The surface that this binder covers on the Mth938-like domain-containing protein from Rhodospirillales is largely helical, bordered by strands and loops, and it mixes hydrophobic side chains with charged ones.

Target sequence: MADSEPRAPAAGVPQVIQSYGGGGFRVAGQRHKGSLILHPRRAEPWPVAAGSDISLESLKGLLARDNAVEMLLVGCGPRFLAPPKDIAQAVRAAGAGLEWMTTAAACRTWNLLLVDERAVIAALIAVE

The binder is a nanobody, and it starts as: QVQLVETGGGLVQAGGSLRLSCAASGNISSIADFGWFRQAPGKQRELVAAIIGTGFTLYADSVKGRFTISRDNTKGSVYLQMNSLKPEDTAVYYCAALGDGSTSFLNGYWGRGTQVTVSS

Predicted starting complex, target first:
């Protein structure tokens, strides 16, 4: 029945990360396979398999939209890899902060930031 | 298993400073993050500051510019330097630690707390 369909994620619950691993995430009671973009009240797939594959092209849509993002939080995989200079420059040019860390650290950071309802977006590489 | 012990609390005049210390013992190599939380009378426990993984720090808005979290990875210690203290900073301050596999400090390790009292 159409009246039993859930509301769109943008009007939904806070996207609290409950667990990560096994190539995905559990967020707000839902499983997500693969890498993930989190907004405070919705999630979307991020088709980037590994931290070494993260490119400005894979992220720039988050910056060029009317998201008004204050911070882009990147979980770059199981081990830290330095952010490419072009990504750091583009985020600064958009007037946002960049935080770049392992996926595990990013998940913990996201949950802390989510309580404050800040204009933050997370891009998280899935880990095993 | 990790144990956390806070020290450095006490009574201080408004405008003064205190430095809290938290010593971790046990399996300290498993600790990824530290946090300081506080609970004032009649209020819920709230985050004060956290230091995550590679040194990312996060502060509650009420303490930004006045408090600084730091850690000594060789000792398994975390510190909170509290400057320009106000009566509203009066609370029990708790140290918390979190391992890499968890997503919330609520499920982490906690100290017993240290009282900070700021007189007007």
């Amino acid at each position: 029945m159409a009246d039993s369909e859930p509301r769109a994620p943008a009007a939904g619950v806070p996207q609290v990360i409950q667990s990560y691993g096994g190539g995905g995430f559990r967020v707000a009671g839902q499983r997500h396979k693969g890498s993930l973009i989190l907004h405070p009240r919705r999630a979307e797939p991020w088709p980037v398999a590994a931290g070494s594959d993260i490119s400005l092209e894979s992220l720039k849509g988050l910056l060029a939209r009317d998201n008004a993002v204050e911070m882009l939080l990147v979980g770059c995989g199981p081990r830290f890899l330095a952010p490419p200079k072009d990504i750091a420059q583009a985020v600064r040019a958009a007037g946002a902060g960049l935080e770049w860390m392992t996926t595990a650290a990013a998940c913990r950071t996201w949950n802390l930031l989510l309580v404050d309802e800040r204009a933050v977006i997370a891009a998280l590489i899935a880990v095993e | 298993q990790v144990q956390l012990v806070e020290t450095g609390g006490g009574l201080v005049q408004a405008g003064g400073s205190l430095r809290l210390s938290c010593a971790a013992s046990g399996n300290i190599s498993s600790i990824a993050d530290f946090g300081w939380f506080r609970q004032a009378p009649g209020k819920q426990r709230e985050l004060v500051a956290a230091i995550i993984g590679t040194g990312f720090t996060l502060y509650a808005d009420s303490v930004k510019g006045r408090f600084t979290i730091s850690r000594d990875n060789t000792k398994g210690s975390v510190y909170l330097q509290m400057n320009s203290l106000k009566p509203e900073d009066t609370a029990v301050y708790y140290c918390a630690a979190l391992g890499d596999g968890s997503t919330s400090f609520l499920n982490g390790y906690w100290g017993r707390g240290t009282q900070v009292t700021v007189s007007s």

Numbering runs sequentially along each chain and follows no antibody scheme. All structures and outcomes here come from computation, not from experiment.

At the outset, binder D33 in CDR1 and D100 in CDR3 form salt bridges with target R108. CDR2 lies over target M101, A105, T109, L112 and L113, while CDR3 reaches target I17, Q18 and Y20. Each round mutates the working design, meaning the best binder so far.

Round 1 changes D to A at position 33 and S to N at position 102. With these mutations, the target is predicted to find the binder a far looser partner. Binder D33 lay against target R108 and paired with its charge, whereas S102 only grazed target Y20 and R108. The variant cannot be placed reliably. Losing the salt bridge is a plausible cause, though neither mutation is tested alone.

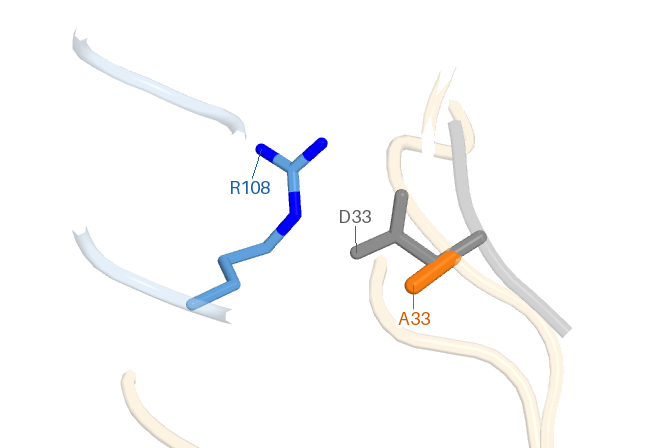
D to A at position 33, overlaid on the earlier pose near target R108, with the old side chain gray, the new one orange and the target blue. Each close-up shows one of several predicted models, with close polar atoms joined by dashes; a bond that most other predictions lack is treated as absent in the text.

Round 2 changes I to W at position 52 and G to M at position 101. Of the two designs, the better predicted binder is the working design, by a wide margin. Binder I52 rested on target A105, and G101 brushed target Y20. No dependable arrangement emerges for the variant, so crowding by the larger side chains is only a guess.

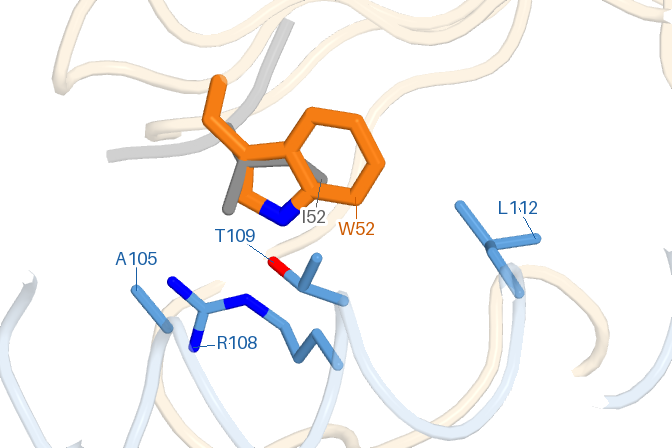
I to W at position 52, with target A105, R108, T109 and L112.

Round 3 changes G to F at position 101 and T to Q at position 103. Predicted affinity worsens. Binder F101 finds no lasting contact. Q103 keeps threonine's packing on target Y20 and its backbone hydrogen bond to target N111, but loses the hydrogen bonds to the backbone of target I17 and Q18. Binder D100 also loses its salt bridge. These polar losses may explain the decline.

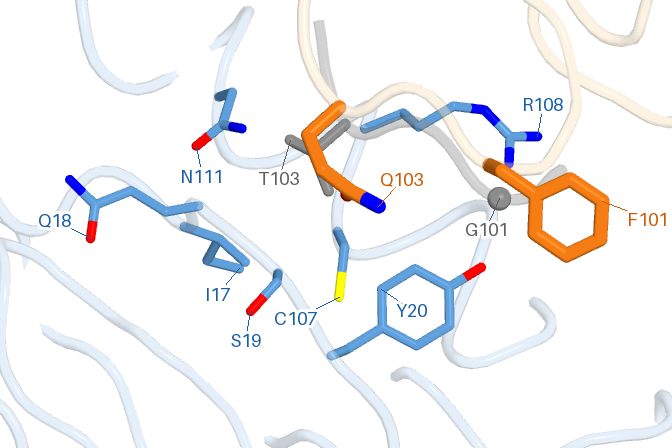
T to Q at position 103 and G to F at position 101, with target I17, Q18, Y20, R108 and N111.

Round 4 changes L to K at position 58 and D to E at position 100. Modelled binding is better than that of the working design, and both mutations are carried forward. Binder K58 still lies on target L112 and L113 and adds a salt bridge to target D116. Lysine suits such an edge, having a hydrocarbon stem and a charged tip. Binder E100 keeps the backbone hydrogen bond to target Y20 but trades its bonds with target R108 for packing on A104. Binder I52 and F56 also gain contact with the target's leucine pair. The credit cannot be divided between the mutations.

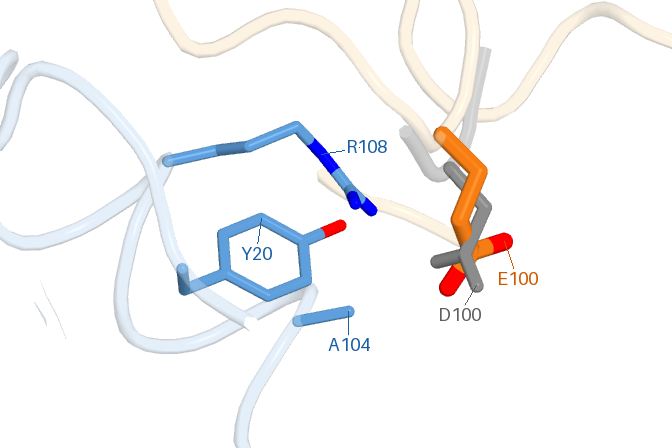
D to E at position 100, with target Y20, A104 and R108.

Round 5 changes A to G at position 32 and D to S at position 33. The target is expected to hold this variant much more loosely. Binder A32 hardly reached target R108, while D33 formed a salt bridge with it, and the variant has no trustworthy placement. Serine, like alanine earlier, lacks a charge, which suggests that the carboxylate matters.

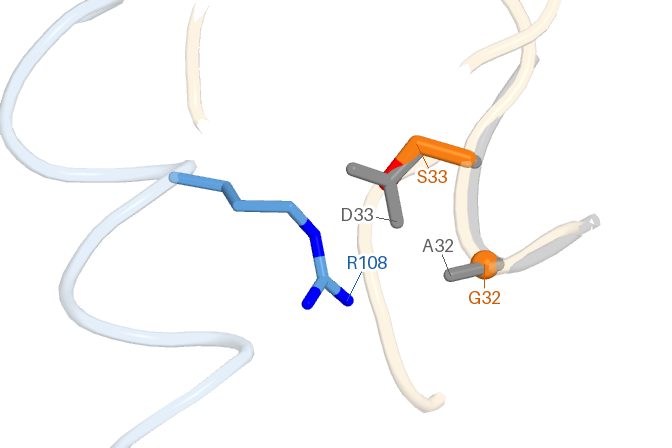
D to S at position 33 and A to G at position 32, overlaid on the earlier pose near target R108.

Round 6 changes F to I at position 56 and G to R at position 101. Between this variant and the working design, the predictions strongly prefer the working design. Binder F56 spread across target E99, M101, T109 and L113, while G101 skimmed target Y20. Isoleucine may cover that patch poorly, but the variant's position is too uncertain to show it.

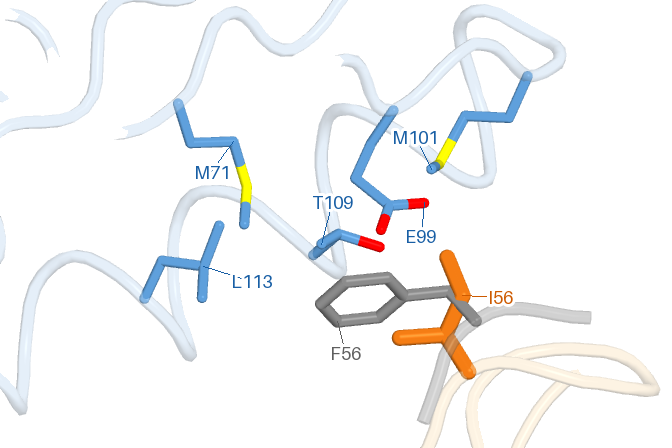
F to I at position 56, with target M71, E99, M101, T109 and L113.

Round 7 changes G to E at position 99. Computed affinity is about maintained, and the working design stays. Binder G99 scarcely met target R108, and the glutamate settles on no partner, while binder E100 slips off target A104. An acid near an arginine does not necessarily pair with it.

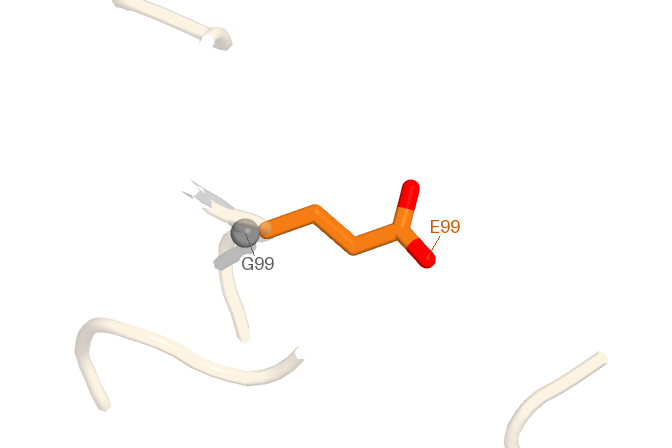
G to E at position 99, with no target residue close enough to draw.

Round 8 changes K to T at position 58 and T to H at position 103. Predicted binding is far worse than that of the working design. Binder T58 gives up the packing on target L112 and L113 and the salt bridge to D116. Binder H103 touches target Y20 but makes none of threonine's hydrogen bonds, and E100 leaves target A104. Either mutation could be responsible.

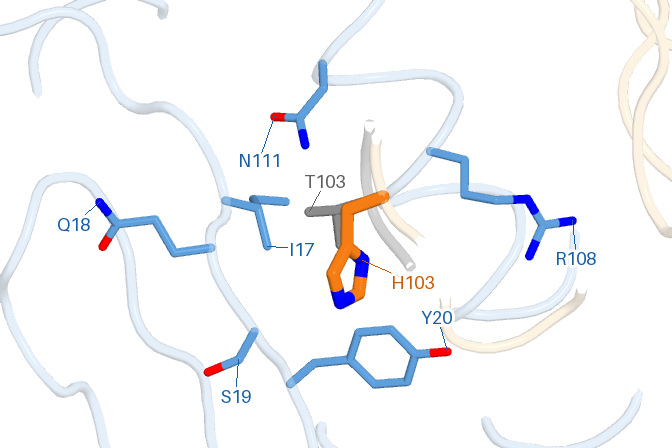
T to H at position 103, with target I17, Q18, Y20 and N111.

Round 9 changes F to W at position 56 and T to N at position 103. Built this way, the binder is modelled as a far looser partner. Binder W56 keeps the ring's packing and adds a hydrogen bond to target E99. Binder N103 retains threonine's hydrogen bonds but leans on target Q18 instead of Y20, and E100 loses target A104. These modest shifts do not explain so large a drop.

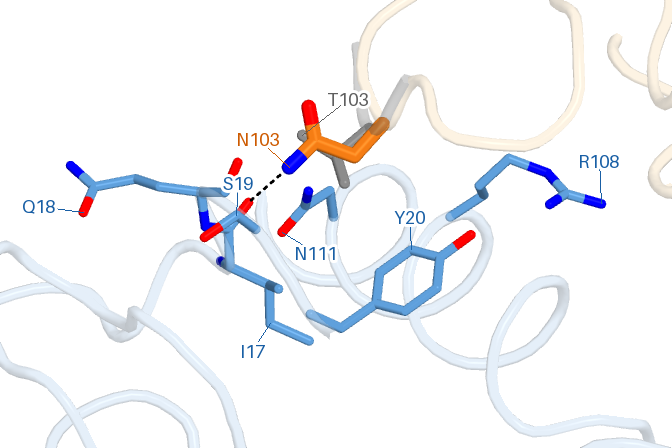
T to N at position 103, with target I17, Q18, Y20 and N111.

Round 10 changes S to L at position 104. Of the two designs, the better predicted binder is the variant, which becomes the working design. The serine had no stable contact, whereas leucine packs against target V16 and N111. Burying this additional surface probably supplies the gain, even though binder F56 loses touch with target L113.

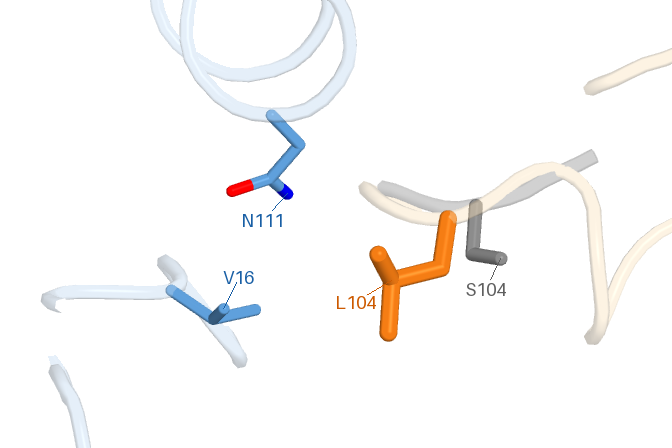
S to L at position 104, with target V16 and N111.

Round 11 changes F to T at position 56 and T to D at position 103. Predicted affinity falls steeply. Binder F56 covered target E99, M101 and T109, and T103 bonded to the backbone of target I17 and Q18. The variant docks in no convincing way. Removing the ring or pressing a charge against the target's backbone could each be costly.

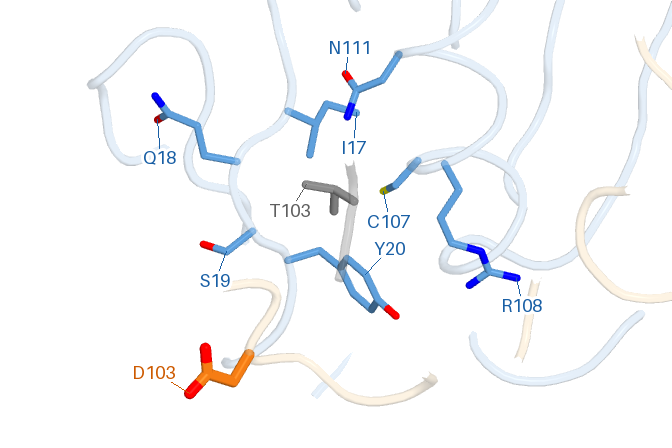
T to D at position 103, overlaid on the earlier pose, with target I17, Q18, Y20 and N111.

Round 12 changes G to S at position 53 and T to S at position 54. Computed binding is better than that of the working design, and both mutations are kept. Binder S53 hydrogen bonds to target R108, which glycine barely reached, and S54 rests on target M101, where threonine had no steady contact. Binder F56 shifts from target M101 to L113, while binder I52 and L104 lose target A105 and V16, respectively. The new contacts seem to outweigh these losses, though neither serine is isolated.

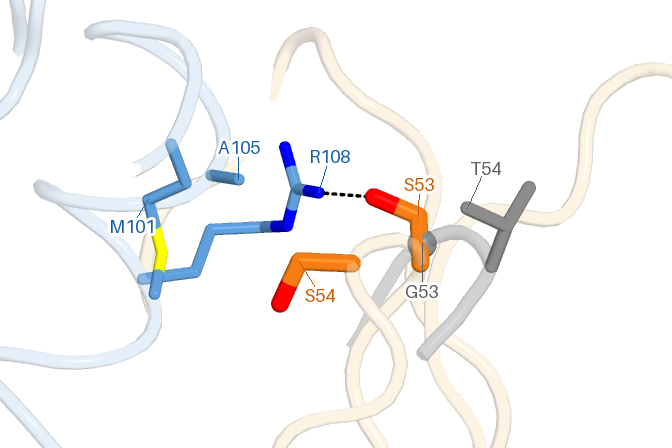
G to S at position 53 and T to S at position 54, with target M101, A105 and R108.

Round 13 changes S to Y at position 54. The target is predicted to find this a much looser partner. Binder Y54 keeps serine's contact with target M101 and adds target F80, T102 and A105, so the contacts do not account for the result. The ring may be too bulky to fit without strain.

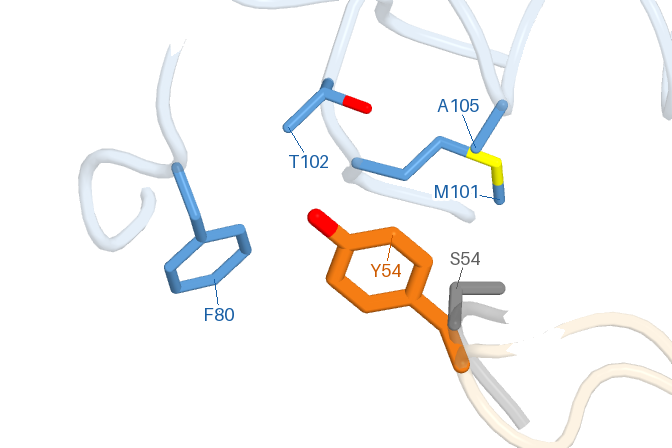
S to Y at position 54, with target F80, M101, T102 and A105.

Round 14 changes E to L at position 100 and F to Y at position 105. Of the pair, the working design is by far the better modelled binder. Binder E100 engaged target Y20 and A104, and F105 lay on target L112, but neither replacement holds a contact. CDR3 appears to rearrange: binder S102 gains target Y20 and L104 gains target I17, while L98 releases target R108 and T103 releases target I17. The gains apparently fail to compensate.

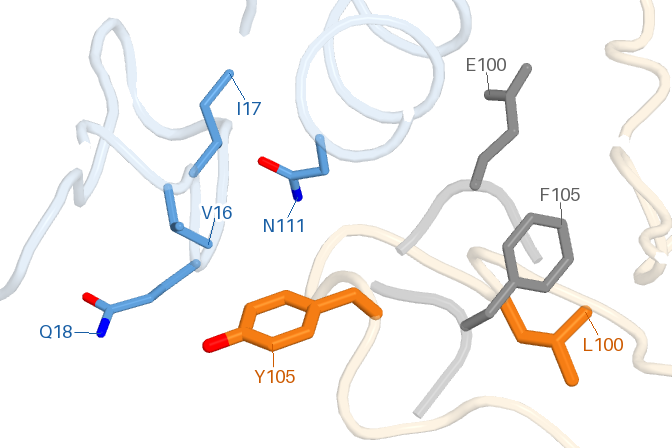
E to L at position 100 and F to Y at position 105, with the old binder overlaid on the new pose near target V16, I17, Q18 and N111.

Round 15 changes G to R at position 101. Expected affinity is about unchanged, and the glycine stays. Binder R101 lies against target Y20, E100 gains a backbone hydrogen bond to target R108, and L104 returns to target V16, all without net benefit. Since arginine is tolerated here, the mutation at position 56 is the likelier cause of the drop in round 6.

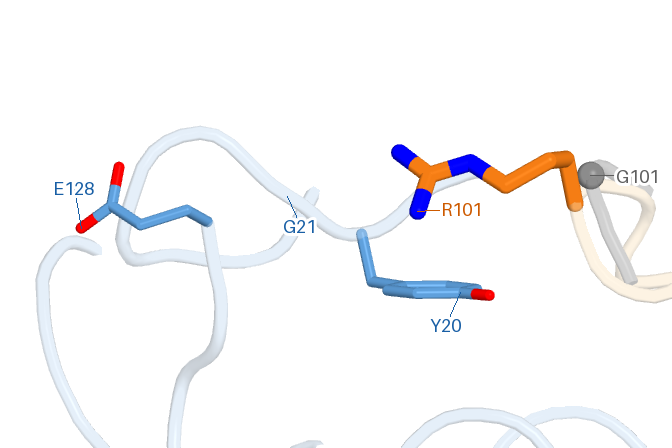
G to R at position 101, with target Y20, G21 and E128.

The best design overall carries the mutations of rounds 4, 10 and 12 and is predicted to bind far better than the start, with a confidently modelled interface: QVQLVETGGGLVQAGGSLRLSCAASGNISSIADFGWFRQAPGKQRELVAAIISSGFTKYADSVKGRFTISRDNTKGSVYLQMNSLKPEDTAVYYCAALGEGSTLFLNGYWGRGTQVTVSS

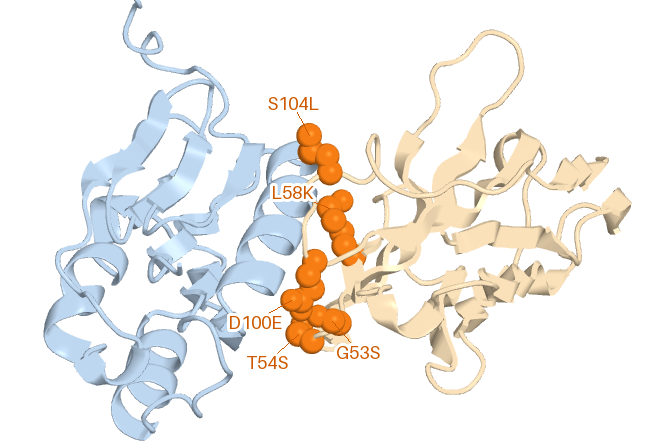
The whole final complex, with the target pale blue, the binder pale orange and the side chains that differ from the start as orange spheres.

The predictions favor a binder that surrounds target R108 with an acid at position 33, a small hydrogen-bonding side chain at 53 and leucine at 98. They favor covering target L112 and L113 with binder A50, I52, F56 and F105, together with a lysine at 58 that also reaches target D116. In CDR3 they favor glutamate at 100 beside target Y20 and A104, threonine at 103 against the backbone of target I17 and Q18, and leucine at 104, the only gain traced to a single mutation. They disfavor tyrosine in place of the small serine at 54. Every variant that replaces binder D33, F56 or T103 also fares worse, although each carries a second mutation.